Mutations at the interface of an antibody Fv designed against a Pediococcus claussenii protein

The starting design was an antibody Fv that lay across several loops and neighbouring strands of a DUF4828 domain-containing protein from Pediococcus claussenii. All structures and effects on binding described here were computed, and none was measured.

Target, possibly one domain of the full protein: MHIISIEGVLHMVWRRISLNKLFSENRTEEAPEPVSPFFYAGTWVYQDNSTNRKHQFEIQPNYDVYLDKQLIKTQVESVTPSRLILIDNFGFKIVIRTNGRSPISIFDEANDETYAIIDSL

Starting design: VH: EVQLVESGGGLVQPDGSLRLSCAVSGYSITSYVYWNWIRQAPGKGLEWVASVDSEGDADYNPSVKGRITISRDDSKNTFYLQMNSLRAEDTAVYYCARDAYGQPPGILIVWGQGTLVTVSS VL: DIQLTQSPSSLSASVGDRVTITCRASQSISNVGVNYLNWYQQKPGKAPKLLIYAASYLQSGVPSRFSGSGSGTDFTLTISSLQPEDFATYYCQQYRKNSLTFGQGTKVEIK

Structure prediction before any mutation:
Amino acid sequence: MHIISIEGVLHMVWRRISLNKLFSENRTEEAPEPVSPFFYAGTWVYQDNSTNRKHQFEIQPNYDVYLDKQLIKTQVESVTPSRLILIDNFGFKIVIRTNGRSPISIFDEANDETYAIIDSL
Amino acid sequence: EVQLVESGGGLVQPDGSLRLSCAVSGYSITSYVYWNWIRQAPGKGLEWVASVDSEGDADYNPSVKGRITISRDDSKNTFYLQMNSLRAEDTAVYYCARDAYGQPPGILIVWGQGTLVTVSS
Amino acid sequence: DIQLTQSPSSLSASVGDRVTITCRASQSISNVGVNYLNWYQQKPGKAPKLLIYAASYLQSGVPSRFSGSGSGTDFTLTISSLQPEDFATYYCQQYRKNSLTFGQGTKVEIK
């Protein structure tokens, strides 16, 4: 499948996985240290090299995400110290990778593009 | 139980060098956290010196950059502060500290008891 | 760098008093509903101890008489009923970016 970058793009596949249920079940056991909702939170700036435009990817503590202040409807698939995996309404992944400390890149499966995070606001 | 123990402090002449060690027990230094040095001059407040992440990337207080190097030895579960060109203002108790796992960097949750560095005039 | 200014620099209070310490940042240390401010207690000759993280979250094992509040540039540590063991110096610390800074400290003395 060849993915083309289109704003306002229609996505054809829906997939949902509830990470919150797994997280809630682990709360009643002797679990390892959980990933805080604050870990990924922030306003992360990346540049789309094909357009030379900068974009703001905002992640809130509830994992609501905004691209350039527009809500992107997603479900959380996975939260670990190394990555956050979100699934959009069309079943495509958005993967935020970290260096174990903070986000460093965003992979957008719908566009088959990985963007380096160059700043935070 | 996680414990951090500083060593290597002592009396040093101006323009001298000293290496501090922070031995970590009960926790792997390769974990996805930040390892920190904080100092406190006699009768004064706390000052952040340097941090190193699980990848070996370091951040430094501008006041010490170029004279101080933070490093780690994963095989000894230990991290270090190499101090060169020491000045009287470097006289302080030096603490090592670990960040909280799964939180944004900078929540200093585990501290050693400190080691005193005195730069004689 | 983000400067933190604590007020007061020192205070004397009696056991049972309500004590309030403020911390003002030179620029906002809040983002996306997260407040990047910690409070530490330090007793003479000892390492600092984390009391509160993210402005208002009480660290495990810290007595419930300690609380924190605030957002943006203005933050407060409150001790609801001062105890003799609360004689210490208190520091705020920001972690908004990679460069950490501390307030100058507030010394709390028991009258």

Heavy- and light-chain residues carry the prefixes H: and L:, and target residues carry none. Numbering runs sequentially along each chain and follows no antibody scheme.

In the starting model, H:Y34, H:D59 and H:P105 gathered around the target's R101, while H:Y32 rested against P81 and G100. CDR-H3 followed the loop from E33 to F39, and the light chain met F38 from that same loop through L:V34, L:A54 and L:Y57. L:V32 touched A41, G42 and E58, and L:N31, L:R96 and L:K97 formed hydrogen bonds with the backbone at the end of the target chain. Each subsequent design was made from, and compared with, the best design at that point, termed the parent.

With H:D53G and L:R96E, the binder was predicted to hold the target less firmly. H:D53 in CDR-H2 had only grazed N99, whereas L:R96 in CDR-L3 had been hydrogen-bonded to the backbone of L121. Neither replacement kept a stable contact, and the Fv moved on the target. Glutamate cannot donate a hydrogen bond as arginine does, and glycine may have loosened CDR-H2, but the two effects could not be separated. The parent was retained.

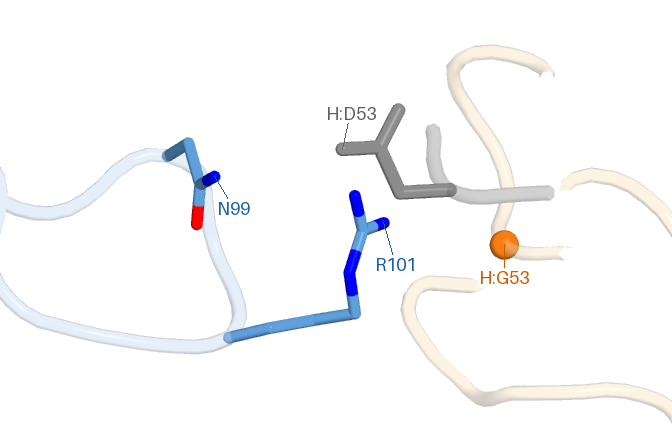
H:D53G beside N99 and R101, with the old side chain in gray, the new one in orange and target residues in blue. Throughout, dashed lines are the polar contacts of just the one model drawn; the text goes by what most predictions agree on, which may be fewer bonds.

The next design combined H:Y101L and L:K97G, and predicted binding worsened sharply. In the parent, the ring of H:Y101 in CDR-H3 lay against E33 and P81, and L:K97 in CDR-L3 bonded to the backbone of S120. The variant could not be placed reliably, so its contacts were unknown. Losing either the broad aromatic surface or the lysine's hydrogen bond might have been responsible, and both mutations were discarded.

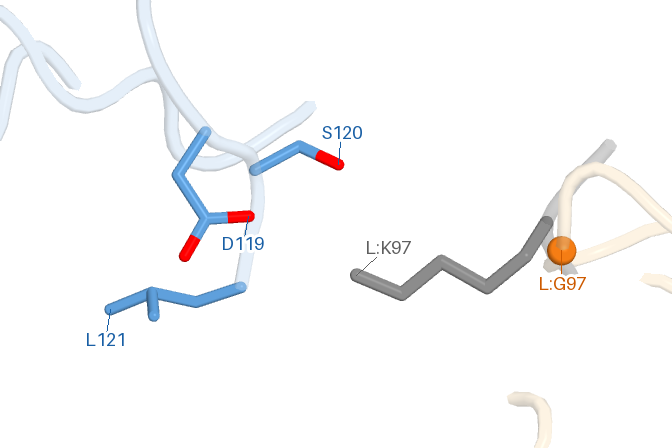
L:K97G near D119, S120 and L121, with the variant laid onto the parent's pose.

For this binder, L:N31D was predicted to hinder binding severely. The CDR-L1 asparagine had formed a hydrogen bond with the backbone of L121, and with aspartate no dependable arrangement of the complex emerged. Aspartate has nearly the same shape but carries a negative charge and lacks the amide donor, which may have mattered in this parent's geometry. The starting design remained the parent.

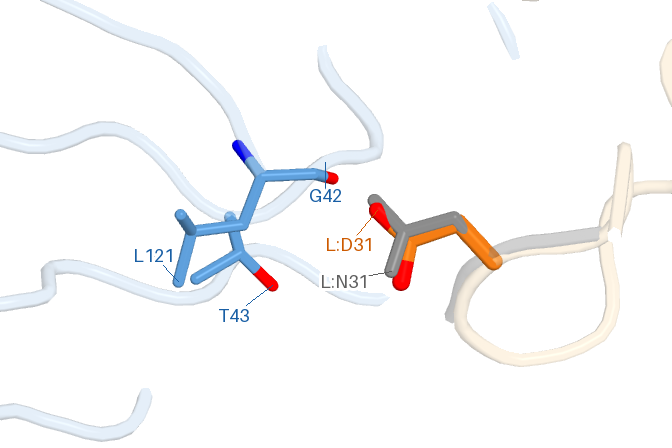
L:N31D near G42, T43 and L121, with the variant superposed on the parent's pose.

H:D99E was expected to strengthen the complex with the target. Neither the aspartate nor the longer glutamate at this CDR-H3 position made a persistent target contact, although the Fv settled into a different position. Direct contacts therefore did not explain the gain, which may have arisen through the shape of the loop. This design became the parent.

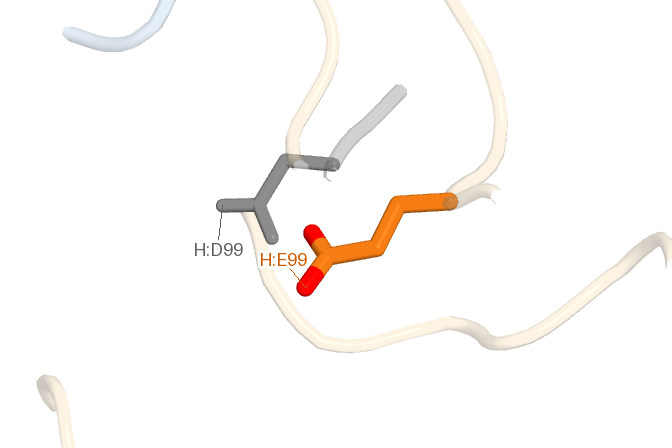
H:D99E, with no target residue close enough to be drawn.

According to the prediction, H:G102E made the binder far worse at holding the target. The glycine had joined CDR-H3 to S36 through a hydrogen bond between the two backbones, and the variant had no trustworthy placement. Such a close approach probably left little room for a side chain, and a carboxylate near the target's E33 could have added repulsion. Glycine was kept.

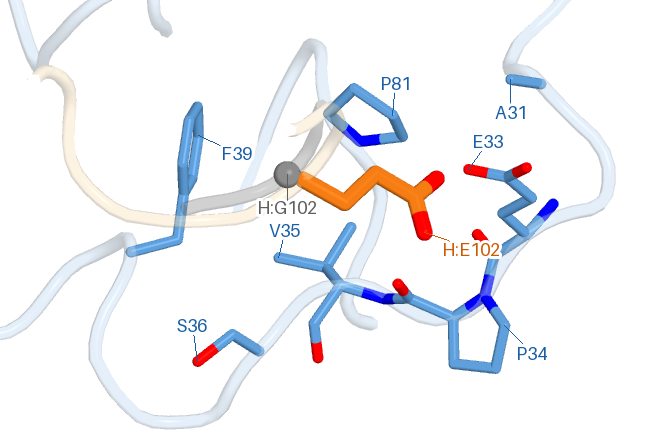
H:G102E laid onto the parent's pose, with A31, E33 to S36, F39 and P81 drawn.

Taken together, L:N31D and L:Y36R appeared in the model to strengthen binding. Whereas L:N31 had bonded to L121, L:D31 lay against G42 and formed hydrogen bonds with both the side chain and the backbone of T43, on a target strand. Also in CDR-L1, L:Y36 had only brushed A41, but L:R36 reached its backbone with a hydrogen bond. Elsewhere, H:Y34 gained packing and a hydrogen bond with N99, and H:N36 bonded to R101, while the packing of H:Q103 with S36, H:P104 with F39 and L:A54 with F38 was lost.

The contrast with the earlier L:N31D design showed how much that mutation depended on its context. The arginine may have offset the aspartate's charge and helped to seat the loop. However, H:D99E was now also present and L:Y36R was never tried alone, so no single mutation could be credited. Both were carried forward.

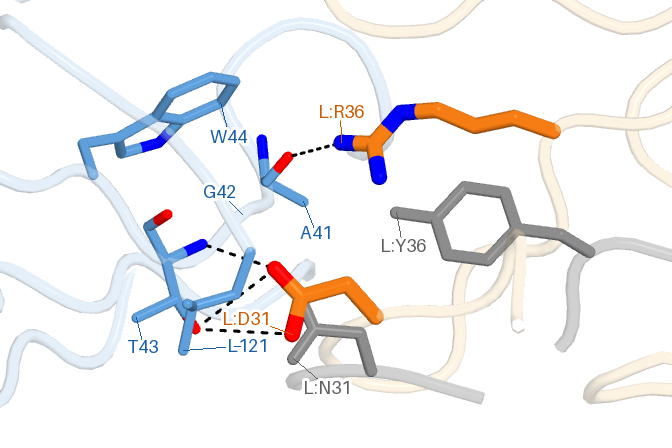
L:N31D and L:Y36R beside A41, G42, T43, W44 and L121.

With H:D53N, the binder held the target more firmly in the prediction. The aspartate had made only marginal contact with N99, but the asparagine formed a hydrogen bond with its backbone. An amide can donate to a backbone carbonyl where a carboxylate cannot, which plausibly explained the benefit of so small a change. This design became the new parent.

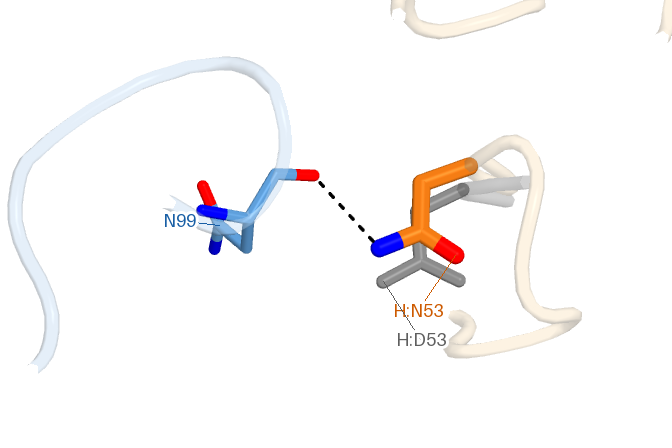
H:D53N beside N99.

For H:Y101W, predicted binding held at about the parent's level. Tryptophan preserved the tyrosine's contacts with E33 and P81 and extended to V35. The site evidently had room for a larger aromatic ring, but the added surface brought no clear advantage, and tyrosine stayed.

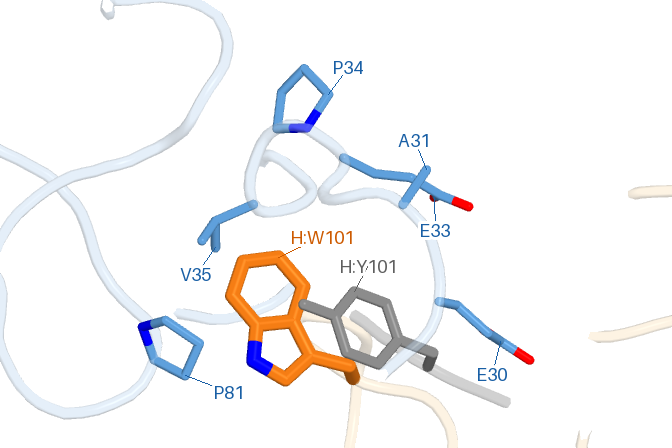
H:Y101W with E30, A31, E33, P34, V35 and P81.

In this binder, L:Y57F was computed to be essentially neutral. Both rings at this CDR-L2 position rested against F38, suggesting that the contact relied on the aromatic surface and had little need of the hydroxyl. The parent was unchanged.

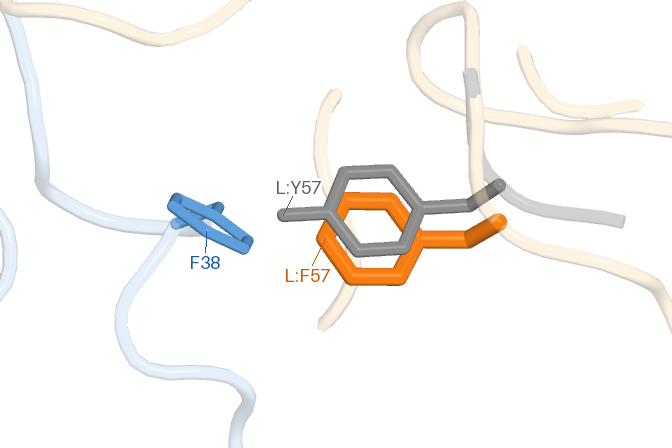
L:Y57F beside F38.

H:D59E was expected to leave the complex about as stable as before. Glutamate maintained the salt bridge from CDR-H2 to R101, and L:V32 gained a contact with P61 elsewhere. The flexible arginine could apparently pair with an acid of either length. The mutation was not adopted.

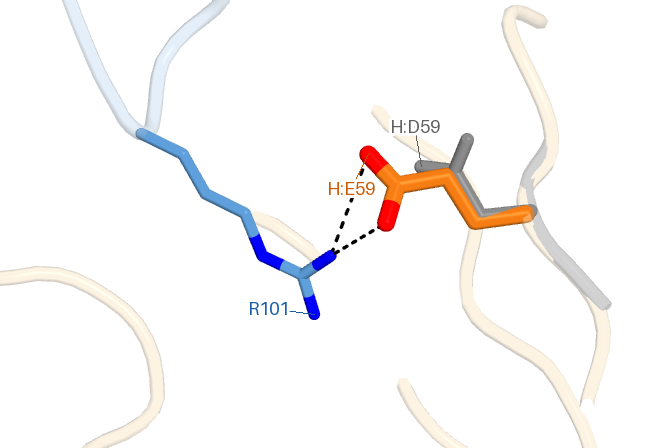
H:D59E beside R101.

By the prediction, H:Y101H with L:D31L left the binder much worse at holding the target, and no credible bound arrangement was found. Leucine could not reproduce the hydrogen bonds of L:D31 to T43, and histidine offered a smaller, more polar ring than tyrosine to E33 and P81. Either change could have contributed, and neither was kept.

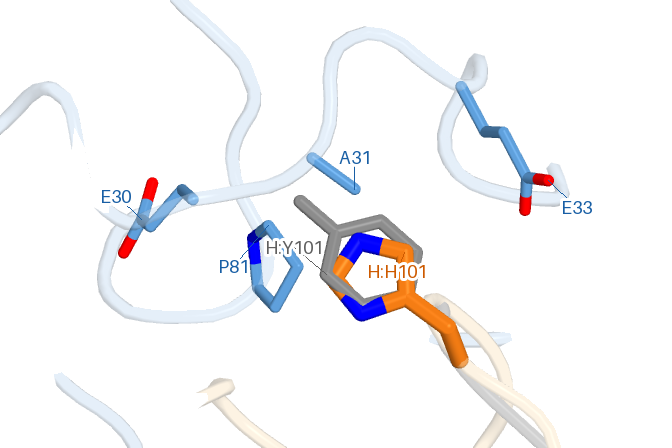
H:Y101H near E30, A31, E33 and P81, with the variant laid onto the parent's pose.

The combination of H:S51E and L:Y95L seemed, in the model, to weaken binding. In the parent, H:S51 of CDR-H2 and L:Y95 of CDR-L3 were both hydrogen-bonded to R101, and the tyrosine also lay against it. The glutamate formed a new salt bridge with R101, while the leucine kept only the packing. The hydrogen bond from H:N36 and the salt bridge from H:D59 also disappeared. The new charge pair thus seemed to displace existing partners of the arginine, although the lost tyrosine hydroxyl could equally have mattered. The parent was retained.

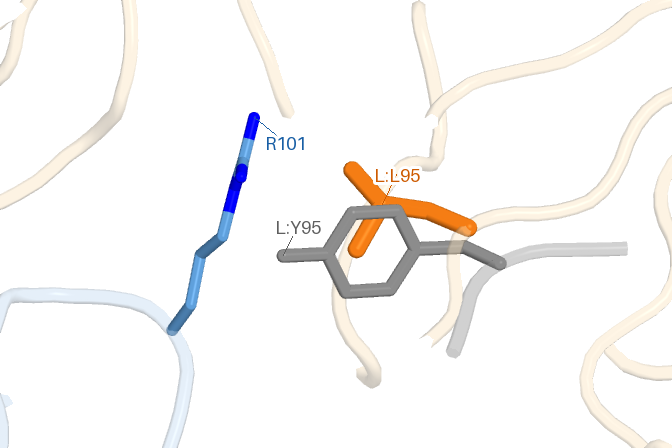
L:Y95L beside R101.

With H:N36G and H:Y101L, the binder was predicted to grip the target less firmly. Glycine removed the hydrogen bond from this CDR-H1 position to R101, and leucine still touched E33 but no longer reached P81. The Fv shifted, and L:R96 came to rest against L121. The result was consistent with a preference for a large ring at H:101, but leucine and histidine had only been tested there alongside other mutations. This design was set aside.

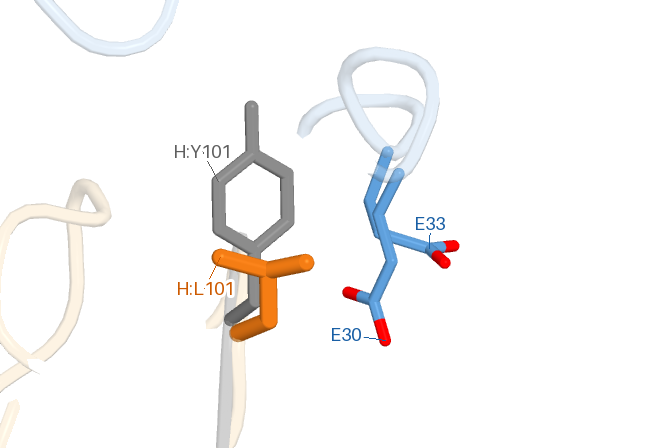
H:Y101L near E30 and E33, with the parent laid onto the new pose.

Under H:Y32W, modelled binding remained roughly the same. Both aromatic residues at this CDR-H1 position covered P81, S82, N99 and G100. Tyrosine bonded to the backbone of T98, whereas tryptophan bonded to the T98 side chain and the backbone of P81. The patch appeared to accept either ring with its own polar contacts, and tyrosine was kept.

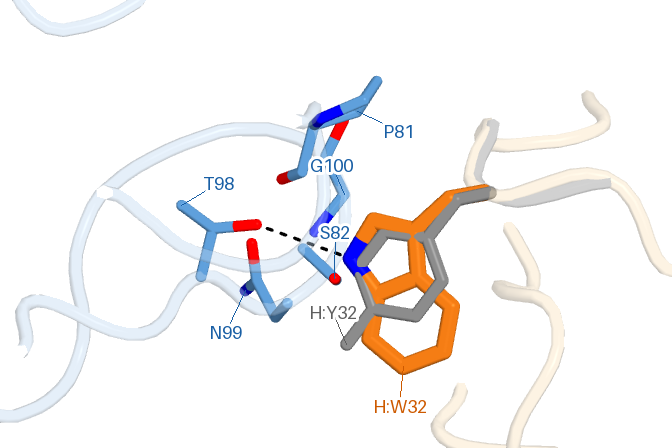
H:Y32W with P81, S82, T98, N99 and G100, the parent being laid onto the new pose.

For this binder, L:D31Y was predicted to impair binding greatly. The aspartate had fitted against G42 while bonding to T43, and the tyrosine variant could not be positioned with any certainty. A bulky ring probably could not reproduce that compact polar fit. Because it was made alone, this mutation established the sensitivity of the position more directly than the design containing L:D31L, and it was rejected.

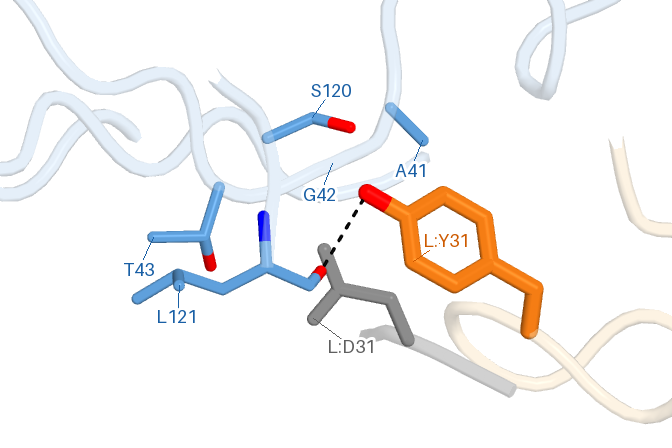
L:D31Y superposed on the parent's pose, with A41, G42, T43, S120 and L121 drawn.

The best design overall carried H:D53N, H:D99E, L:N31D and L:Y36R. It was predicted to bind far better than the starting design, and its interface was modelled with confidence. In this complex H:E99, initially without a lasting contact, lay against R101 and formed a salt bridge with it, while L:K97 paired with D119.

Final design: VH: EVQLVESGGGLVQPDGSLRLSCAVSGYSITSYVYWNWIRQAPGKGLEWVASVNSEGDADYNPSVKGRITISRDDSKNTFYLQMNSLRAEDTAVYYCAREAYGQPPGILIVWGQGTLVTVSS VL: DIQLTQSPSSLSASVGDRVTITCRASQSISDVGVNRLNWYQQKPGKAPKLLIYAASYLQSGVPSRFSGSGSGTDFTLTISSLQPEDFATYYCQQYRKNSLTFGQGTKVEIK

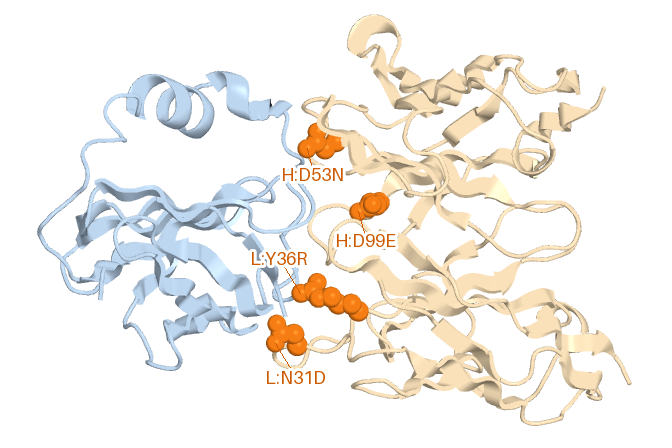
The whole final complex, with the target in pale blue, the binder in pale orange and side chains that differ from the start as orange spheres.

Overall, the predictions favored a binder that enclosed R101 with acids at H:59 and H:99, hydrogen-bonding groups at H:36, H:51 and L:95, and packing from H:Y34 and H:P105. Nearby, the N99 backbone was better served by asparagine than aspartate at H:53. Large aromatics at H:32 and H:101 suited the surfaces around P81, as did a ring at L:57 against F38, although exchanges among the large aromatics tried gained nothing. The favored arrangement also kept glycine at H:102 for the backbone approach to S36, and paired aspartate at L:31 with arginine at L:36 along A41 to T43. The predictions argued against glutamate at H:102, bulk at L:31, and introducing L:D31 without its accompanying mutations. Less conclusively, they disfavored smaller residues at H:101, stripping the basic side chains from CDR-L3, and disturbing the polar network around R101, even in exchange for a new salt bridge.